# Mutations in an antibody Fv against a PfkB domain protein

The target was a carbohydrate kinase PfkB domain-containing protein from Oliverpabstia intestinalis.

Target sequence, possibly a single domain: MRLAAIGDNCVDFYEKQGWAYPGGNAVNVAAYGRQLGMDAAYLGWIGTDNFGDMMQEKLKEQDVETVRMQRKQGKTAITYIELLDGDRKFGEDFLNVLEGFQLSDGDLQYLAGFLNKALEGEPLKRCMEAGAKKAALTISHFGAW

Starting Fv, with each chain numbered sequentially: VH: QVQLQESGPGLVAPSQSLSITCTVSGFSLTSAKVNWVRQPPGKGLEWLGMIWYDGDTYYNSALKSRLSISKDNSKSQVFLKMNSLHTDDTARYYCARLKPPRLDYWGQGTTVTVSS VL: DIVLTQSPASLSASVGETVTITCRASGNIYELIAWYQQKQGKSPQLLVYYADYLEDGVPSRFSGSGSGTQYSLKINSLQPDDFGSYYCQHRYGPPLTFGGGTKLEIK

A model of the two together, with the target as the first chain:
Amino acid sequence: MRLAAIGDNCVDFYEKQGWAYPGGNAVNVAAYGRQLGMDAAYLGWIGTDNFGDMMQEKLKEQDVETVRMQRKQGKTAITYIELLDGDRKFGEDFLNVLEGFQLSDGDLQYLAGFLNKALEGEPLKRCMEAGAKKAALTISHFGAW
Amino acid sequence: QVQLQESGPGLVAPSQSLSITCTVSGFSLTSAKVNWVRQPPGKGLEWLGMIWYDGDTYYNSALKSRLSISKDNSKSQVFLKMNSLHTDDTARYYCARLKPPRLDYWGQGTTVTVSS
Amino acid sequence: DIVLTQSPASLSASVGETVTITCRASGNIYELIAWYQQKQGKSPQLLVYYADYLEDGVPSRFSGSGSGTQYSLKINSLQPDDFGSYYCQHRYGPPLTFGGGTKLEIK
Repeated sequence: MRLAAIGDNCVDFYEKQGWAYPGGNAVNVAAYGRQLGMDAAYLGWIGTDNFGDMMQEKLKEQDVETVRMQRKQGKTAITYIELLDGDRKFGEDFLNVLEGFQLSDGDLQYLAGFLNKALEGEPLKRCMEAGAKKAALTISHFGAW
Repeated sequence: QVQLQESGPGLVAPSQSLSITCTVSGFSLTSAKVNWVRQPPGKGLEWLGMIWYDGDTYYNSALKSRLSISKDNSKSQVFLKMNSLHTDDTARYYCARLKPPRLDYWGQGTTVTVSS
Repeated sequence: DIVLTQSPASLSASVGETVTITCRASGNIYELIAWYQQKQGKSPQLLVYYADYLEDGVPSRFSGSGSGTQYSLKINSLQPDDFGSYYCQHRYGPPLTFGGGTKLEIK
């Protein structure tokens, strides 16, 4: 079974601790899909910065396909996070290169190829349509990293 | 209009304690982070510590045994206390607001001289 | 703790020249670095943050660059108002240390 996650990503930056981890809803869905034994790909934009390098390396370590994880001139998206008694409190968000995110024809061709090998029923087609409609949605994570 | 203003004792004797107040306006301490920075005469900037909006504090590693930062959200005030002063603690002391990823507003600073 | 080594410590230049100030970090700070200008007798003023984002109101002759552990502030076509001291500071978690500073003087 194959899963393609599209759209948002960010570095989850724990400012007090100086910790940086991959995050974002679409990235978390792709990583979670791998933990469940699915083939997973992530499509989206990261910056040409060191956080972009970190994002790509971490997703590759999770065996997420990153062929359409494209480097755009500028900074990778970042979210500042605090830990308060074990709970996460989200602070400032900066979309950076993601502010202009759009799917290209190349992205659509990749999606068709990647999902065609897995398209054998209506459930996957419906997931693809829902993903495209929400563009980045979905969940979250259960200790995705 | 965002403003920060430091108020301190001016002259303090060695071995005594220093207390400086940073009074802020134009923003709430419940949604902001405040840093303390000092500059000895003719020298560079030295980060002393900071207080988060939730009250957590972090300090310069070399000075942390002598530093204490606290605040009163209702009075819009942040406090720096430094114990066991040395003449080397003579400096201009600044408070500055942290808005990630940068320190965007600084007070004018207050000069503290540590001398007998 | 991250140590920032700033160079040169002082620099003499003429109006109209271009200068570059460097800041080396003891570990990767992921472009989380800011540059400040301090004119004689004044508080520091932010110029550049996140390595290469220009603060609103700062002239475009200022620019930042760098990645990983190596960063620079460049000032094109120096103006009389640009003379003073310059500091880098990292923002990759406390302690938020400063570089040692660069004093830029008129030749």

All structures and binding outcomes described here came from computational prediction, and none was measured.

## Heavy Y53E + light Y30F

This mutant was predicted to engage the target more strongly than the starting design, and it became the reference. Heavy Y53 had hydrogen-bonded to target E82 and rested against target E82 and K89. The glutamate gave up those contacts and placed a like charge near target E82. Light F30 lay against target N50 and F51 as the tyrosine had, while heavy P101 gained contact with target F94. The local chemistry did not readily explain the gain, and neither mutation could be credited alone.

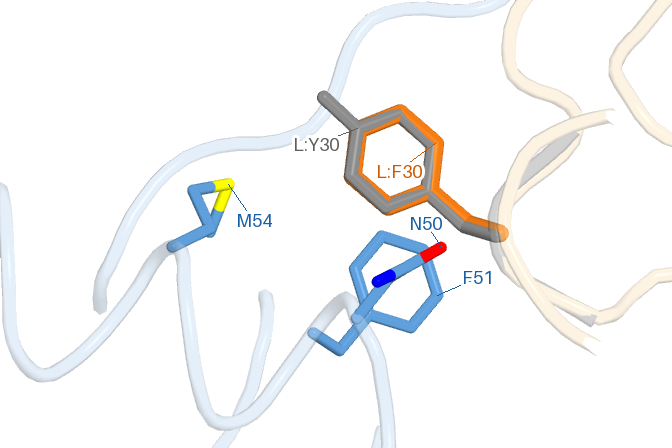
Light Y30F beside target N50, F51 and M54, with the old side chain gray, the new one orange and target residues blue. Here and below, any dashes link polar atoms that lie close in one sampled model; the description keeps to bonds found in a majority of the models.

## Light D52G + light Y92N

Introduced together, these mutations severely compromised predicted affinity and were dropped. Light D52 had formed a salt bridge with target K75. Light Y92 had covered target F13 and G18, hydrogen-bonding to the latter's backbone. The mutant could not be placed reliably on the target, plausibly because it had lost both a charge pair and an aromatic surface.

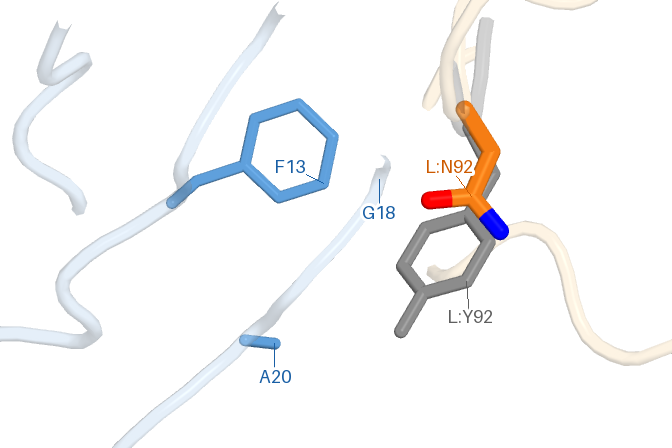
Light Y92N with target F13, G18 and A20.

## Heavy P100K + light F30Y

With this pair, affinity was expected to stay about the same, and the reference was kept. Heavy K100 lay against target Y80 as the proline had, and the restored light Y30 still met target N50 and F51. Light N28 gained a hydrogen bond to target N50, while packing against target D49, L84 and F94 was lost. Unless their effects cancelled, both mutations were tolerated, with the hydrocarbon stem of lysine perhaps standing in for the proline ring.

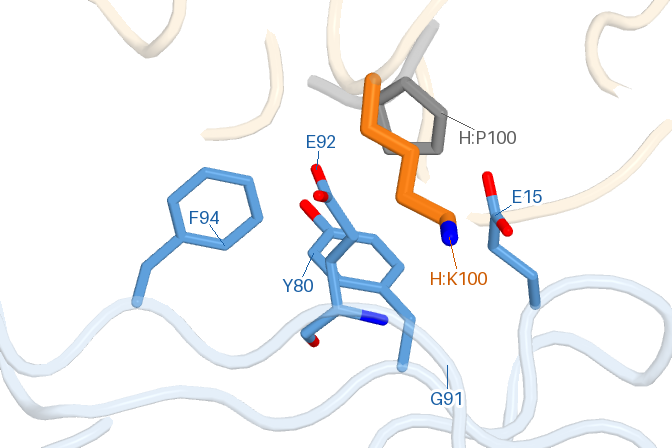
Heavy P100K among target E15, Y80, E92 and F94.

## Heavy K33Y + heavy Y58E

Introducing these mutations sharply decreased computed affinity, so neither was retained. Heavy K33 had formed a salt bridge with target E15, and heavy Y58 had leaned on target K16. No dependable model of the new complex emerged. Removing a positive charge and adding a negative one may have suited the surface around target E15 and E82 poorly.

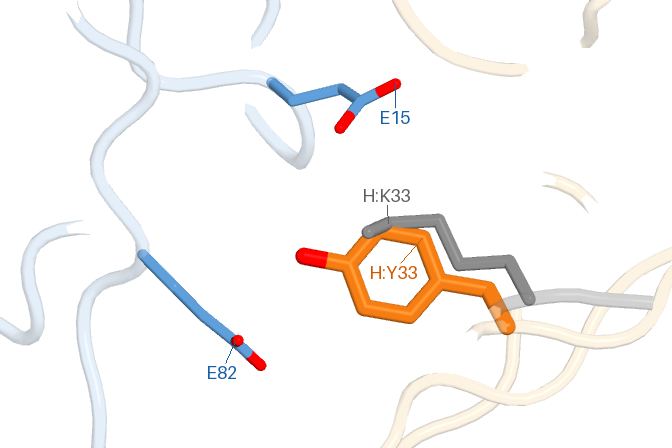
Heavy K33Y near target E15 and E82.

## Light E31F + light D52S

The predicted consequence for complex formation was a large loss, and the reference stood. Light E31 had hydrogen-bonded to the backbone of target N50, despite lying against the like-charged target D49. Light D52 had paired with target K75, a salt bridge that serine could not make. The binding geometry became uncertain, and the loss could not be divided between the two acids.

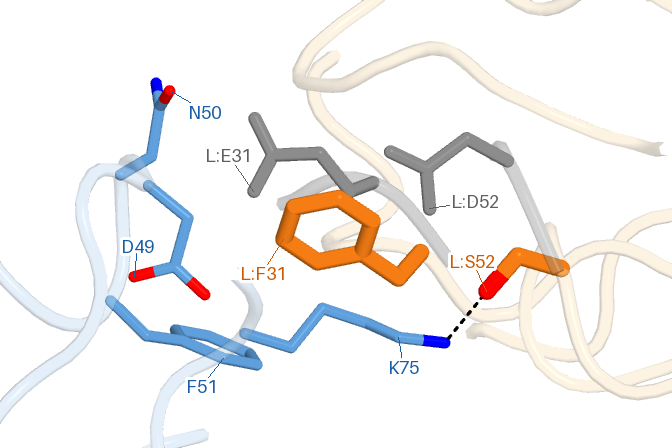
Light E31F + light D52S with target D49, N50, F51 and K75.

## Light G93D + light P94S

Modelled binding deteriorated greatly against the reference, and the mutant was set aside. Light G93 had only grazed target F13, E15 and G18, while light P94 had rested on target K16. No trustworthy placement was found. The aspartate may have been repelled by target E15, or replacing both a glycine and a proline may have reshaped CDR-L3.

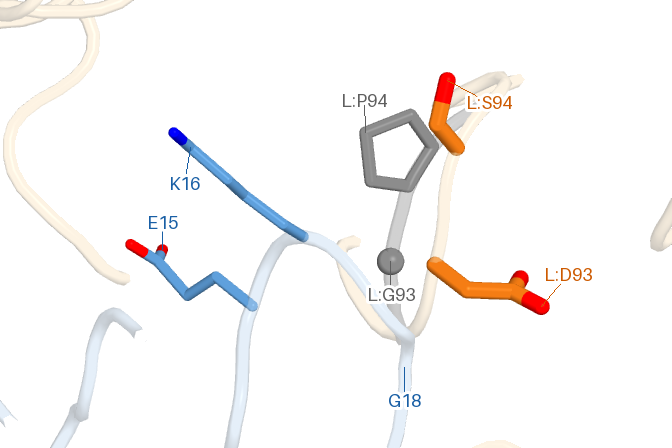
Light G93D + light P94S near target E15, K16 and G18.

## Light E31M

The light E31M variant was predicted to engage the target far less strongly than the reference and was discarded. Methionine removed an apparent repulsion with target D49, but also the carboxylate of a residue that had hydrogen-bonded to the backbone of target N50. The complex could no longer be modelled with confidence. This single mutation suggested that glutamate suited the polar target loop despite the neighbouring acid.

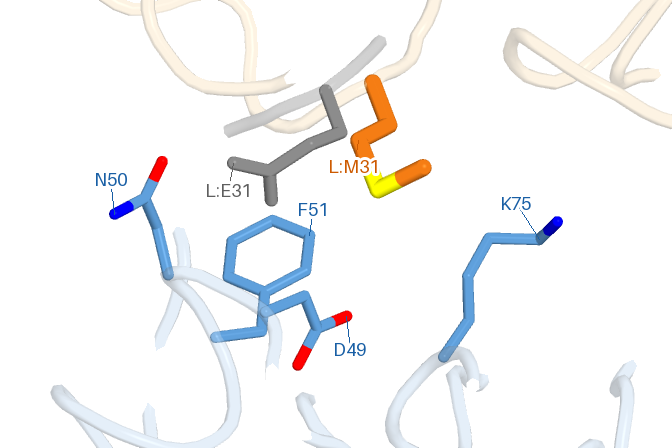
Light E31M beside target D49, N50, F51 and K75.

## Light Y92F + light L96Y

Introduced into CDR-L3, these mutations improved predicted affinity and gave a new reference. Light F92 stayed against target F13 but lost the tyrosine's packing and backbone hydrogen bond at target G18. Light L96 had made no consistent contact, whereas the longer, polar tyrosine reached target E15 and hydrogen-bonded to it. That contact may have helped, although it was not tested alone.

Elsewhere, heavy P100 met target E15 and light Y49 met target F94. Light E31 moved from target D49 to target K75 and gave up its backbone hydrogen bond with target N50, so that bond alone seemed unlikely to explain the glutamate's importance.

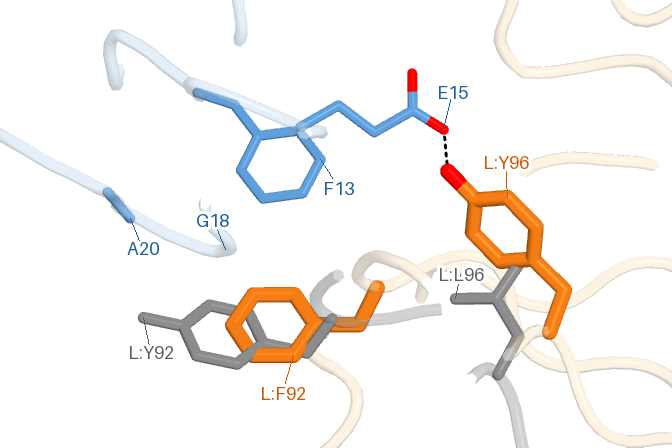
Light Y92F + light L96Y with target F13, E15, G18 and A20.

## Heavy D56S + heavy Y58R

After these mutations, affinity was expected to hold roughly steady, and they were not carried forward. At heavy 56, a salt bridge with target K16 became a hydrogen bond. At heavy 58, packing against the same lysine gave way to a hydrogen bond with its backbone. Heavy W52 lost contact with target E15 and E82. The new polar contacts may have offset these losses.

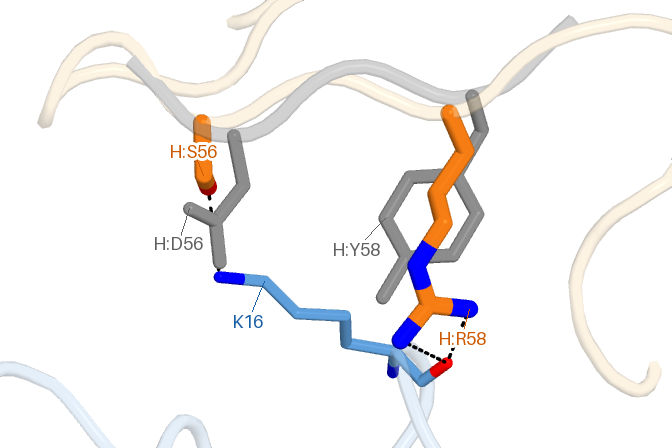
Heavy D56S + heavy Y58R around target K16.

## Heavy Y58N + light L32R

Introducing this pair greatly decreased computed affinity, leaving the reference in place. Heavy N58 made no lasting contact where the tyrosine had touched target K16. Light R32 kept the leucine's contact with target F13 and added packing and a hydrogen bond to target Y80. Contacts also formed with target N50 and G18, but packing against target K75, E82 and F94 disappeared. Asparagine may have been too short, or a charge beside the aromatic residues too costly to desolvate.

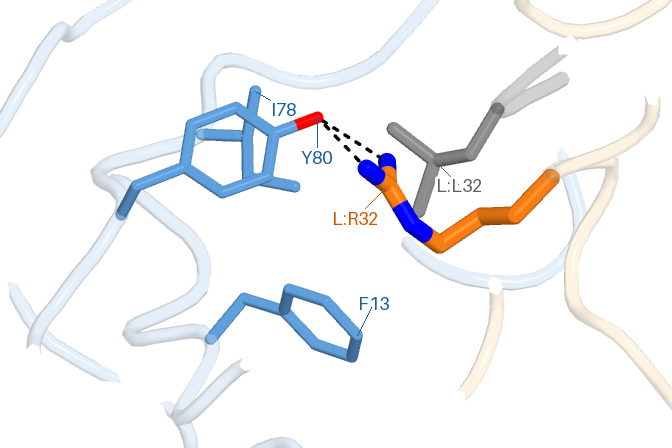
Light L32R with target F13, I78 and Y80.

## Heavy P101H

The predicted consequence was a gain in binding, and this mutant became the reference. The proline had rested against target Y80 and F94. Histidine kept the contact with target Y80 and added a hydrogen bond to it, while heavy P100 shifted from target E15 to target E92 and F94. Light Y49 left target F94, and light E31 traded target K75 for the backbone of target N50. A polar ring plausibly suited the target tyrosine, although these rearrangements may also have contributed.

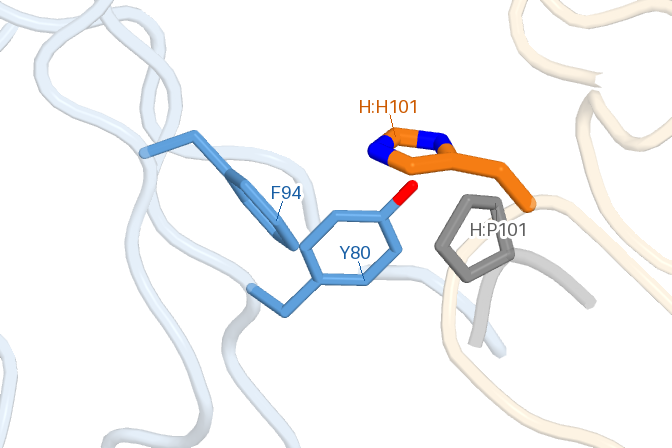
Heavy P101H beside target Y80 and F94, with the old binder superimposed on the new pose.

## Heavy E53Y + heavy D54Q

Modelled binding deteriorated, and the reference was retained. The restored heavy Y53 replaced a like-charge approach to target E82 with packing and a hydrogen bond. Heavy Q54 stayed against target L84 and also shed a like charge near target E82, but lost the salt bridge with target K16. Heavy K33 gained a salt bridge with target E15, and light Y96 a hydrogen bond to its backbone. The lost pairing with target K16 was one possible cost, but the tyrosine could not be excluded.

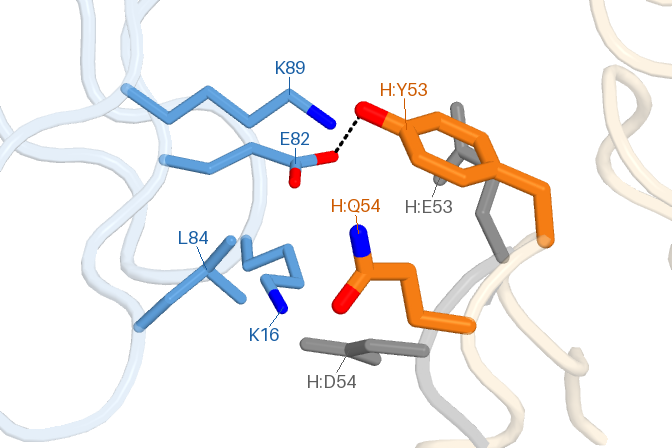
Heavy E53Y + heavy D54Q among target K16, E82, L84 and K89.

## Heavy E53Y + light R91H

This variant was predicted to engage the target less strongly than the reference and was not kept. Heavy Y53 again relieved the like charge, hydrogen-bonding to target E82 and touching target L84 as well. Light 91 only brushed target F13, whether arginine or histidine. Heavy K33 gained a salt bridge with target E15, but light F92 withdrew from target G18 and light P94 from target K16. Both reversions to heavy Y53 had now accompanied losses, suggesting a preference for glutamate that its own contacts did not explain.

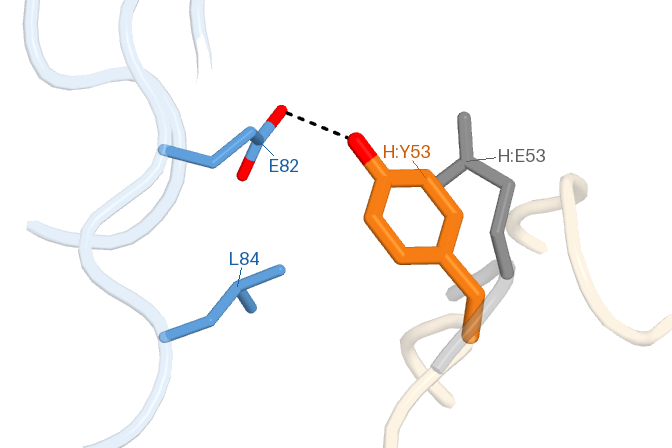
Heavy E53Y with target E82 and L84.

## Light E31Y + light P94G

Introduced together, these mutations badly compromised predicted affinity and were rejected. Light E31 had hydrogen-bonded to both the side chain and backbone of target N50, and light P94 had lain against target K16. The mutant had no reliable bound arrangement. The result agreed with the earlier replacements of light E31, although glycine may also have loosened CDR-L3.

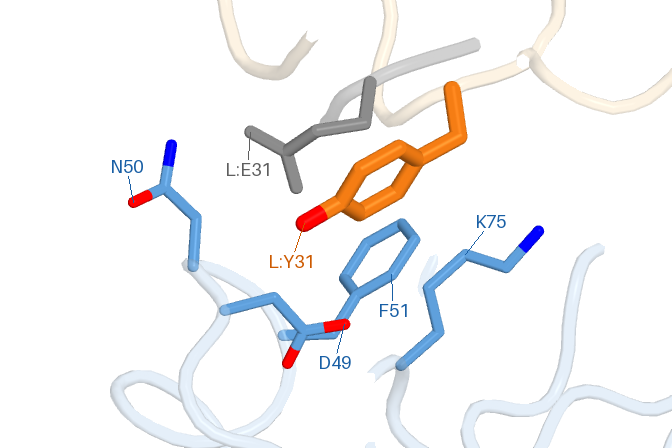
Light E31Y near target D49, N50, F51 and K75.

## The final design and the target's preferences

The best design carried heavy Y53E + heavy P101H + light Y30F + light Y92F + light L96Y. Its predicted binding was far better than that of the starting Fv, and its interface was modelled with moderate confidence.

Final sequence: VH: QVQLQESGPGLVAPSQSLSITCTVSGFSLTSAKVNWVRQPPGKGLEWLGMIWEDGDTYYNSALKSRLSISKDNSKSQVFLKMNSLHTDDTARYYCARLKPHRLDYWGQGTTVTVSS VL: DIVLTQSPASLSASVGETVTITCRASGNIFELIAWYQQKQGKSPQLLVYYADYLEDGVPSRFSGSGSGTQYSLKINSLQPDDFGSYYCQHRFGPPYTFGGGTKLEIK

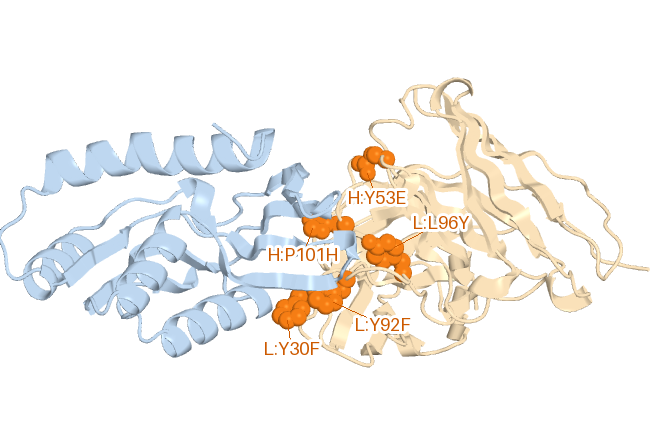
The final complex, with the target pale blue, the binder pale orange and side chains that differ from the start as orange spheres.

The predictions favored uncharged side chains over the target's aromatic residues: light F30, L32 and F92 across target F13 and F51, and a hydrogen-bonding histidine at heavy 101 against target Y80. Heavy W52, D54, D56 and Y58, with light P94, surrounded target K16 with rings and acids, although serine and arginine together were tolerated at heavy 56 and 58. The favored design also kept heavy K33 opposite target E82, light D52 opposite target K75, and light E31 at target N50. Heavy E53 and light Y96 arrived in favorable pairs, but neither was isolated, and the latter had no steady contact in the final model.

The clearest change to avoid was replacing light E31. On the weaker evidence of paired mutations, the predictions also disfavored removing the charges at heavy 33, heavy 54 or light 52, shrinking heavy 58 or light 92 to asparagine, placing arginine at light 32, and disturbing light G93 and P94. Neither relieving a like charge nor adding a hydrogen bond guaranteed better predicted binding.